# Design review: a minibinder for the Motilimonas polymer-forming cytoskeletal protein

The target is the polymer-forming cytoskeletal protein from Motilimonas.

Target sequence: MFKKIKEEDGLTYISENCAITGDLNLKGEVIINGTVEGTLTCDGNVTIGRNGNLIGVLRATEVFVSGKIDGETHCEILNVENKGEVNGELFSNDIRIDRGGQFFGVRKQKIDDKKVLDFDKKSDDKKQDPVQEAISEAKKVAKK

Starting binder sequence: SKEYAYLVEQFLLAVRLIKYIIRKREEGASKRDIENLLDVLYKLLERLKRAGFAPVYELYPFYYGLKNA

Backbone model:
Amino acid sequence: MFKKIKEEDGLTYISENCAITGDLNLKGEVIINGTVEGTLTCDGNVTIGRNGNLIGVLRATEVFVSGKIDGETHCEILNVENKGEVNGELFSNDIRIDRGGQFFGVRKQKIDDKKVLDFDKKSDDKKQDPVQEAISEAKKVAKK
Amino acid sequence: SKEYAYLVEQFLLAVRLIKYIIRKREEGASKRDIENLLDVLYKLLERLKRAGFAPVYELYPFYYGLKNA
């Protein structure tokens, strides 16, 4: 069985020098340190980094903001981190604002039509293998 | 539990981000891009720490090493 390109391993990074206008449909983990104007839809988590700027509509599962959002945000949880600034409307089930984060606007309740995120309960395993292997890999890459 | 599995996945994300930052620095990414990525990493580490996920303490040396390099 040959696997197709799986976006689950992908990390999408939009560099500070990037400016994108239009509609983006992304998967997995997204980090934005540049500018996006339009609509960004992601089936995973979106992080707006310190120099990131999103203008328009953002749809994601969980959003972390250290930069700026102007417009509408639709998510399960919005996390406004230190120095983060969100202006406009928020449709979410939860909002978390760290020290130094700012939210200016209106928050409206998002009605969960269903949270079908059914992870198995077999996560009782003390599988330190993935964590320890990840630490070991980081040490190899961090030569110095 | 579901909370533990989520923390493990976030920890693995932190490791991927560390490796990504190292690679981007080697590729000549701007100082501002590296600083922005390090800020994302630090906030992720702090979230794991506040959640009591003890393995995160293994990752702080990588963060400070990258920040001070």
């Amino acid at each position: 069985m040959f696997k197709k390109i799986k976006e689950e391993d992908g990390l999408t990074y939009i560099s500070e020098n990037c400016a994108i206008t239009g509609d983006l449909n992304l998967k997995g983990e997204v980090i934005i340190n540049g500018t996006v104007e339009g609509t960004l839809t992601c089936d995973g988590n979106v992080t707006i980094g310190r120099n990131g700027n999103l203008i328009g509509v953002l749809r994601a599962t969980e959003v972390f903001v250290s930069g700026k959002i102007d417009g509408e945000t639709h998510c399960e949880i919005l996390n406004v981190e230190n120095k983060g600034e969100v202006n406009g409307e928020l449709f979410s089930n939860d909002i978390r604002i760290d020290r130094g984060g700012q939210f200016f606007g209106v928050r409206k309740q998002k009605i969960d039509d269903k949270k079908v995120l059914d992870f198995d309960k077999k996560s009782d395993d003390k599988k330190q293998d993935p964590v320890q292997e990840a630490i070991s890999e980081a040490k190899k890459v961090a030569k110095k | 539990s579901k909370e533990y599995a989520y923390l493990v996945e976030q920890f693995l994300l932190a490791v991927r981000l560390i490796k990504y930052i190292i690679r981007k620095r080697e590729e000549g990414a701007s100082k501002r891009d590296i600083e922005n990525l390090l800020d994302v990493l630090y906030k992720l580490l702090e979230r794991l720490k506040r959640a009591g996920f003890a393995p995160v303490y293994e990752l702080y040396p990588f963060y400070y090493g990258l920040k001070n390099a």

All structures and binding effects described here are computed predictions, not measurements.

## Helix 1 and the target surfaces around it

The first candidate changes binder Tyr4 to Leu, and its predicted recognition of the target is poorer than that of the starting design, which remains the template. Tyr4, near the beginning of helix 1, has no consistent target partner. With leucine there, the binder cannot be placed reliably on the target, so contacts do not explain the decline.

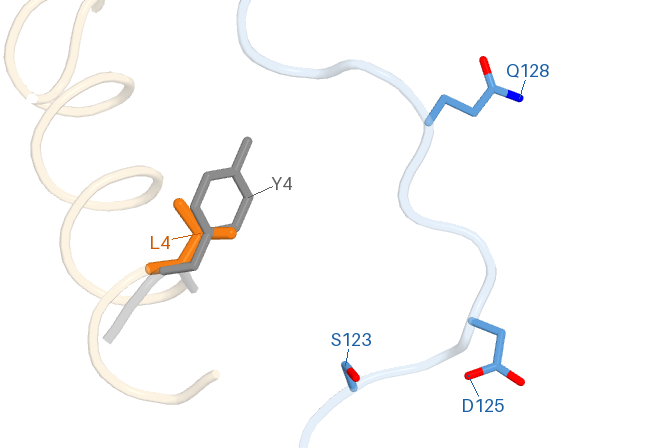
Binder Tyr4 to Leu, with the old side chain in gray, the new one in orange, and target Ser123, Asp125 and Gln128 in blue. Only one of the repeated predictions is pictured each time, with dashes for its possible hydrogen bonds; the text counts only contacts that most of the models share.

Binder Tyr20 to Phe is a predicted improvement on the template. Both rings rest against target Leu11 and Tyr13, two strand residues. Only the hydroxyl is removed, which suggests that this largely nonpolar patch prefers a ring with no polar group to accommodate. Phe20 is carried forward.

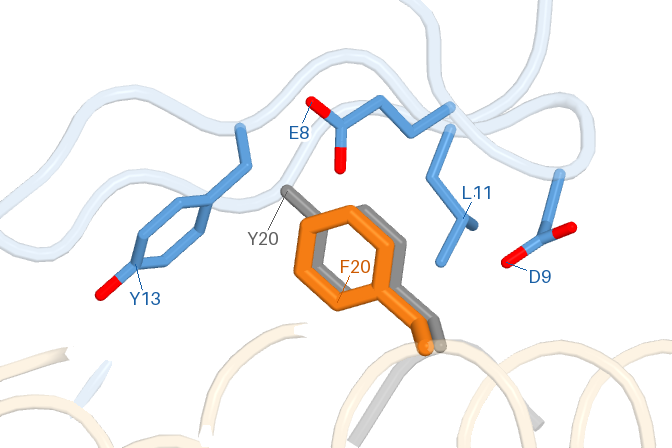
Binder Tyr20 to Phe, beside target Glu8, Asp9, Leu11 and Tyr13.

With binder Lys24 to Met, the candidate is expected to bind more strongly, and it becomes the template. Lysine has no regular contact, whereas methionine lies against target Tyr13, plausibly extending the nonpolar cluster around binder Phe20. Target Lys6 now meets Phe20 and pairs with binder Glu27, while binder Arg23 forms a salt bridge to target Glu8. In helix 2, binder Arg32, Asn36 and Lys43 give up some contact.

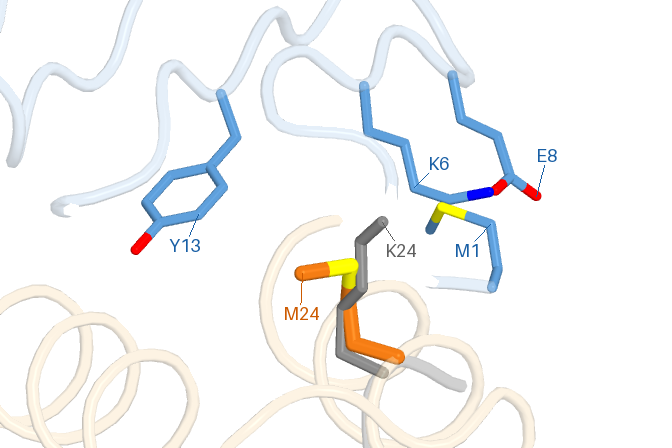
Binder Lys24 to Met, with target Met1, Lys6, Glu8 and Tyr13.

Between the template and a candidate changing binder Arg16 to Tyr, the template is by far the better predicted binder. Arginine hydrogen-bonds to the backbone of target Asp9. Tyrosine instead leans on target Asp9 and Leu11, and binder Phe20 parts from target Lys6, Glu8 and Leu11. The new ring may compete with Phe20 for this surface, a cost that new hydrogen bonds to target Asn45 and Glu29 apparently cannot cover.

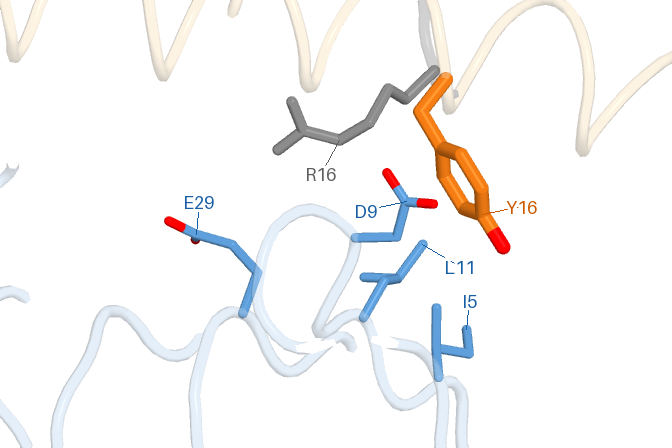
Binder Arg16 to Tyr, near target Ile5, Asp9, Leu11 and Glu29.

Changing binder Glu27 to Asn gives a complex predicted to be looser than the template's. The shorter, neutral side chain loses the salt bridge to target Lys6, and binder Phe20 no longer touches target Lys6 or Glu8. These losses accompany the decline but need not be its cause.

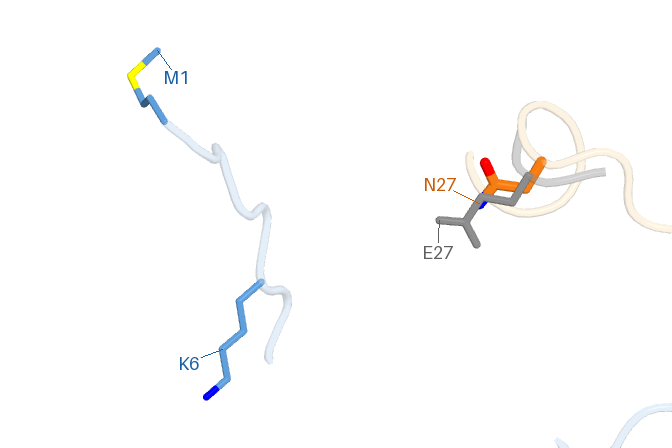
Binder Glu27 to Asn, with target Met1 and Lys6.

In the candidate changing binder Phe11 to Trp, modelled recognition is poorer than in the template. Phenylalanine fits against Val131 and Ile135 on the target's C-terminal helix. Tryptophan holds neither, and contact also lapses between binder Val8 and target Val131, and between binder Ile22 and target Ala142. The larger ring may keep that helix from seating properly.

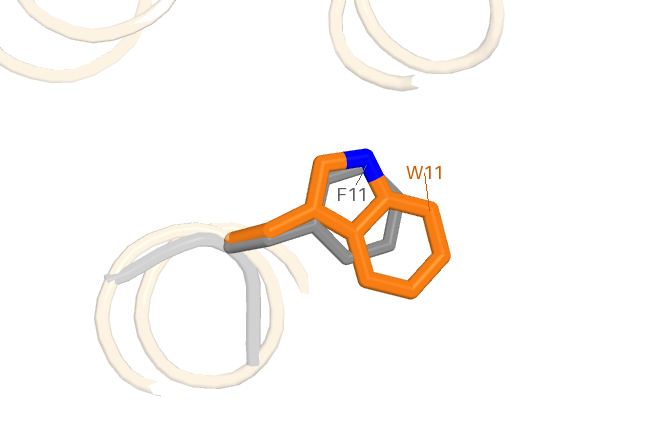
Binder Phe11 to Trp, with the old binder overlaid on the new pose and no target residue near enough to draw.

## Helix 2 and the target's strands

Binder Leu44 to Arg registers as a computed improvement on the template. Leucine makes no lasting contact, while arginine forms a salt bridge with target Glu29 and a hydrogen bond with target Thr47. Its length and positive charge appear to suit these polar strand residues, even though binder Leu13 loses touch with Glu29. Arg44 joins Phe20 and Met24 in the template.

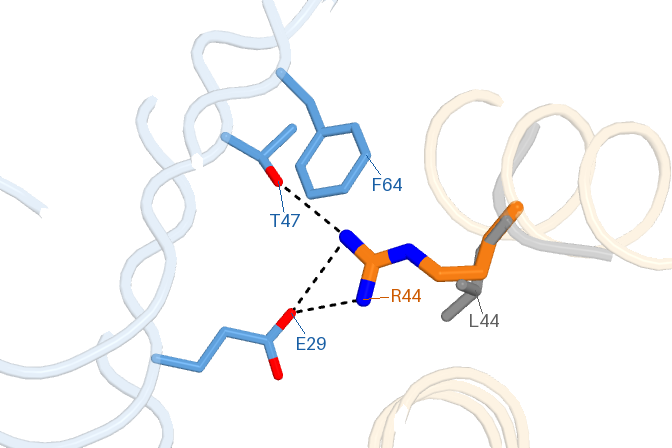
Binder Leu44 to Arg, beside target Glu29, Thr47 and Phe64.

The candidate with binder Lys43 to Pro is expected to bind about as strongly as the template, which keeps lysine. Lysine hydrogen-bonds to target Ser66 and lies along target Glu81; proline only grazes Glu81. Polar links to target Ser15 and Asp98 also disappear, while binder Lys19 gains contact with target Ala138. Proline usually strains a helix, and the contacts do not explain its tolerance here.

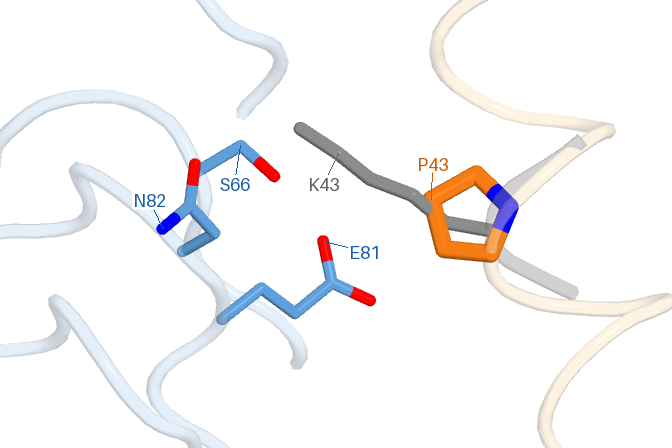
Binder Lys43 to Pro, with target Ser66, Glu81 and Asn82.

## Charged partners of helix 1

Between the template and a candidate changing binder Tyr6 to Lys, prediction favors neither, so tyrosine stays. Its hydrogen bond and packing with target Glu62 give way to a salt bridge with the same residue, and binder Arg16 settles against target Asp9. The two ways of engaging Glu62 seem comparable.

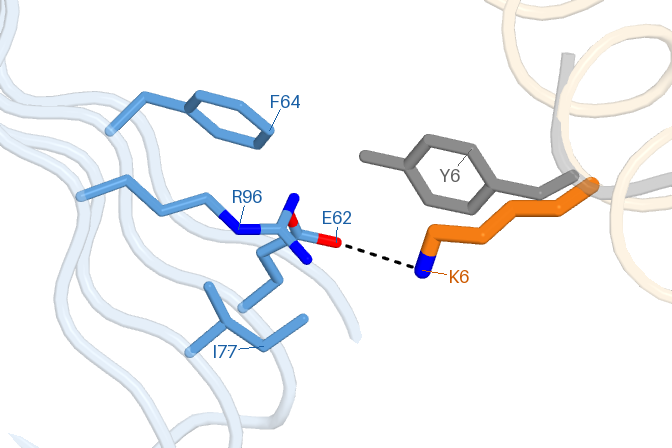
Binder Tyr6 to Lys, near target Glu62, Phe64, Ile77 and Arg96.

With binder Glu27 to Trp, the modelled complex is about as tight as the template's, and the mutation is not kept. Tryptophan finds no stable partner. The bridge to target Lys6 goes, as do binder Phe20's contacts with target Lys6 and Glu8 and binder Arg23's bridge to Glu8. Asparagine incurs similar losses yet fares worse, so the difference may lie in its weaker tendency to form a helix.

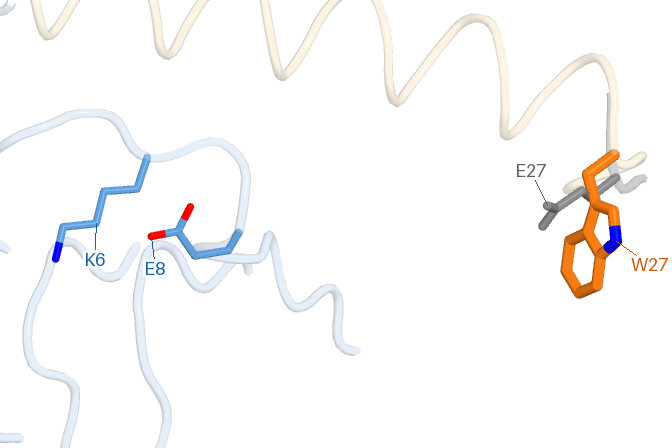
Binder Glu27 to Trp, with target Lys6 and Glu8.

For binder Arg23 to Asn, predicted recognition roughly equals the template's, and arginine remains. A hydrogen bond to target Glu8 replaces the salt bridge, suggesting that a neutral polar partner is enough here.

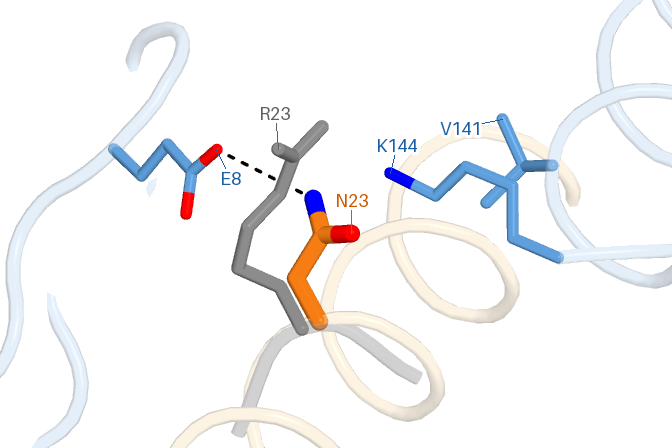
Binder Arg23 to Asn, among target Glu8, Val141 and Lys144.

## Helix 2 across the target's loops and strands

Binder Asp39 to Glu amounts to no appreciable predicted change, leaving the template as it is. Both acids lie against target Arg50, in a loop, but only aspartate forms a salt bridge with it. Elsewhere, binder Arg16 gains contact with target Leu11. The extra methylene may misalign the charges, at little apparent cost.

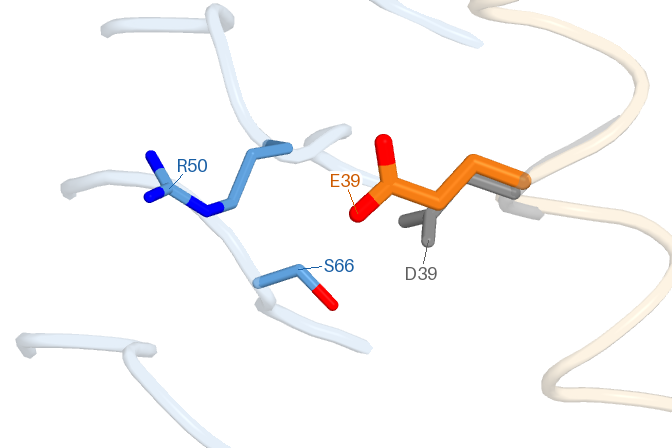
Binder Asp39 to Glu, beside target Arg50 and Ser66.

A candidate changing binder Arg32 to His is expected to bind about as well as the template and is set aside. Arginine both touches target Glu16 and pairs with its charge, whereas the shorter histidine hardly reaches it. That pairing seems to add little, as is common when water competes for charged groups.

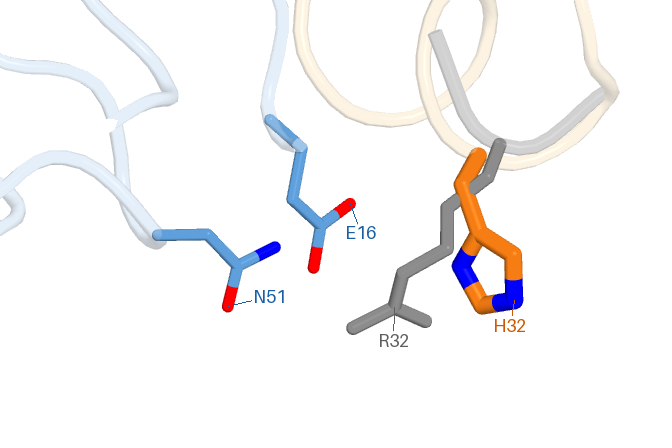
Binder Arg32 to His, with target Glu16 and Asn51.

Comparing binder Arg32 to Lys with the template, neither is the better predicted binder, so arginine again stays. Lysine rests on target Glu16 without a salt bridge, and binder Asp39 loses its packing against target Arg50. Together with histidine, this points to a permissive position.

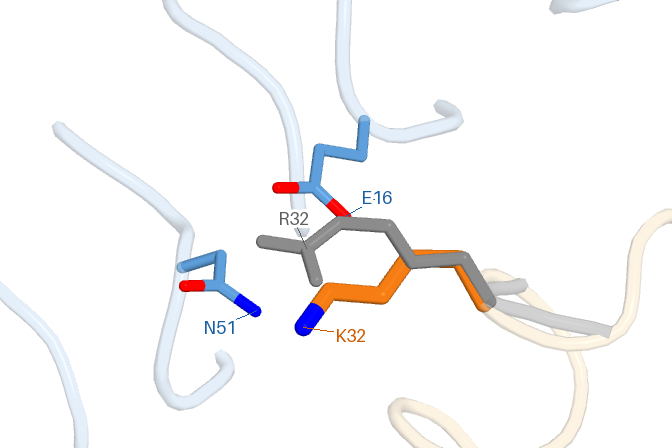
Binder Arg32 to Lys, with target Glu16 and Asn51.

Changing binder Val40 to Phe yields a complex predicted to be far looser than the template's. Valine sits on target Ile31 and Thr47. Phenylalanine touches these plus target Asn33 and Gly49, but binder Leu17 and Leu37 both leave Ile31, and binder Asn36 loses its hydrogen bond to target Asn51. The ring probably acts as a wedge, reaching more surface itself while lifting its neighbors away.

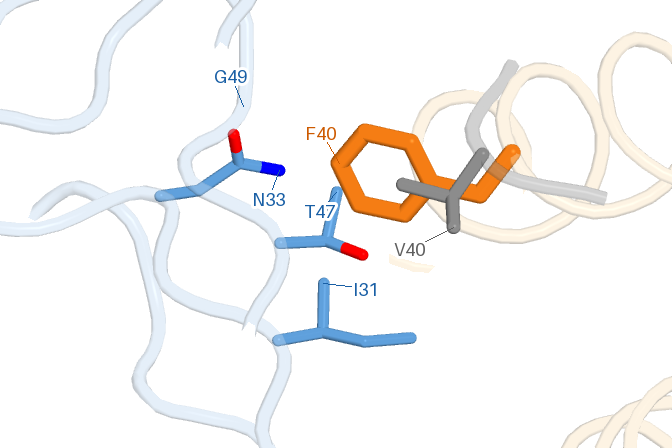
Binder Val40 to Phe, near target Ile31, Asn33, Thr47 and Gly49.

With binder Arg50 to Lys, computed recognition is level with that of the template, which is retained. Lysine preserves the charge but loses the salt bridge to target Asp98 and finds no regular replacement. This link to a target loop appears dispensable.

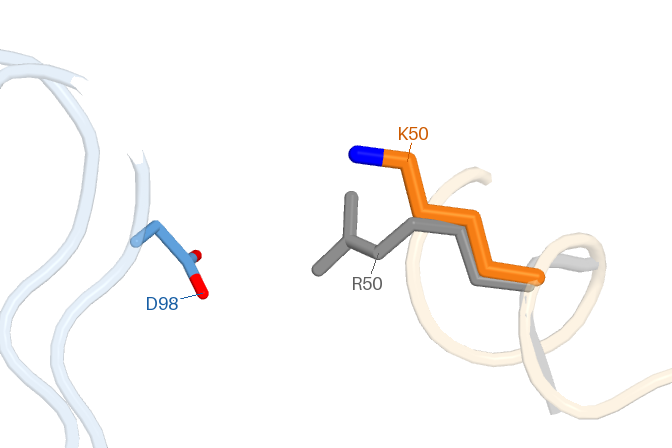
Binder Arg50 to Lys, with target Asp98.

Binder Asn36 to Tyr brings essentially no predicted change and is not adopted. Asparagine hydrogen-bonds to target Glu16 and Asn51 and touches target Asn33. Tyrosine keeps the bond to Glu16 and spreads over target Glu16, Asn33, Arg50 and Asn51. The broader packing may simply offset the lost hydrogen bond.

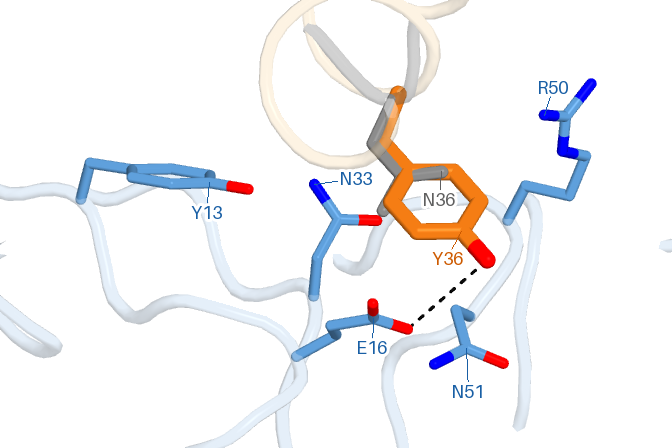
Binder Asn36 to Tyr, among target Tyr13, Glu16, Asn33, Arg50 and Asn51.

## The N-terminal half of helix 1

The candidate with binder Tyr6 to Arg is predicted to bind about as strongly as the template, so tyrosine is retained. Like lysine, arginine trades the hydrogen bond and packing at target Glu62 for a salt bridge, while binder Arg16 picks up target Leu11. The new charge sits near target Arg96, but lysine fares similarly without that repulsion.

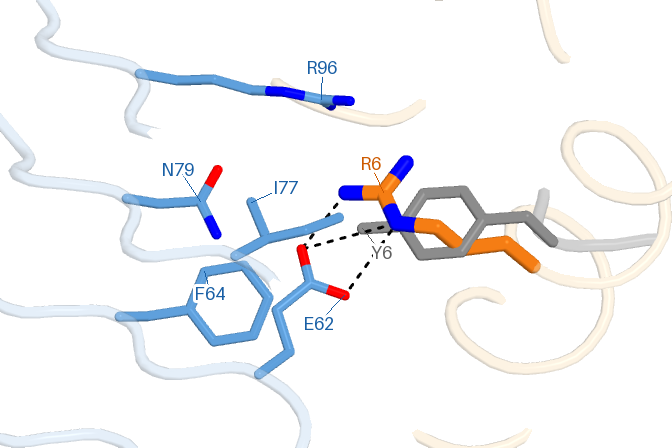
Binder Tyr6 to Arg, with target Glu62, Phe64, Ile77, Asn79 and Arg96.

Between the template and a candidate changing binder Phe11 to Val, neither has a predicted advantage, and phenylalanine stays. Valine keeps target Val131 but falls short of target Ile135. Binder Glu58 gains a hydrogen bond to target Gln132, while binder Asp39 loses packing with target Arg50 and binder Arg44 its bond to target Thr47. Set beside tryptophan, this suggests that the position accepts a smaller side chain more readily than a larger one.

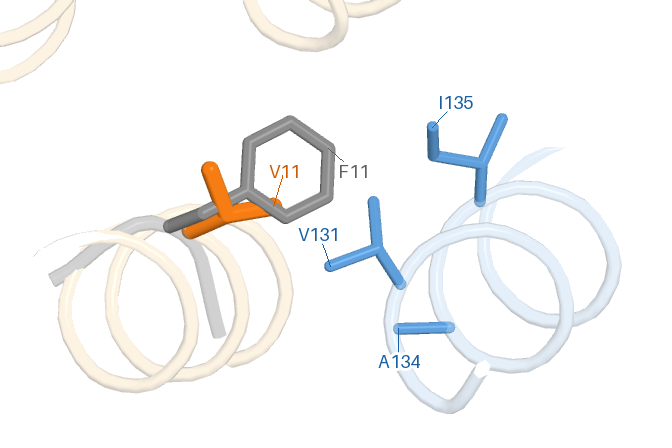
Binder Phe11 to Val, beside target Val131, Ala134 and Ile135.

## The whole interface

The best design carries Tyr20 to Phe, Lys24 to Met and Leu44 to Arg. It is predicted to bind far better than the starting design, and its interface is modelled with confidence.

Final binder sequence: SKEYAYLVEQFLLAVRLIKFIIRMREEGASKRDIENLLDVLYKRLERLKRAGFAPVYELYPFYYGLKNA

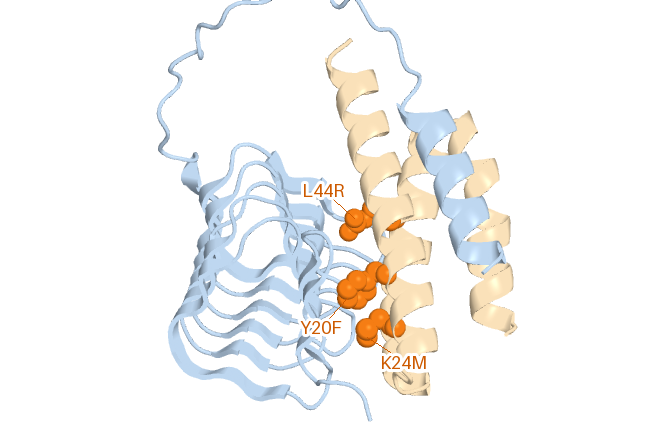
The final complex, with the target in pale blue, the binder in pale orange and side chains that differ from the start as orange spheres.

The predictions favor nonpolar side chains around target Leu11 and Tyr13: phenylalanine at binder position 20 and methionine at 24, with binder Asp33 hydrogen-bonding to Tyr13. Over target Ile31 they favor compact valine at binder position 40, flanked by Leu17 and Leu37. Beside that patch, target Glu29 and Thr47 are better served by arginine than leucine at binder position 44. The target's C-terminal helix rests on a hydrophobic surface including binder Val8, Phe11, Val15, Ile22 and Phe62, although only position 11 is varied here.

Binder positions 6, 23, 32, 36, 39, 43 and 50 tolerate the individual mutations tried, so a salt bridge gained or lost is by itself a poor guide. The predictions disfavor leucine at binder position 4, asparagine at 27 and tryptophan at 11. Above all, they disfavor tyrosine at 16 and phenylalanine at 40, where a new ring gains contacts while its neighbors lose theirs.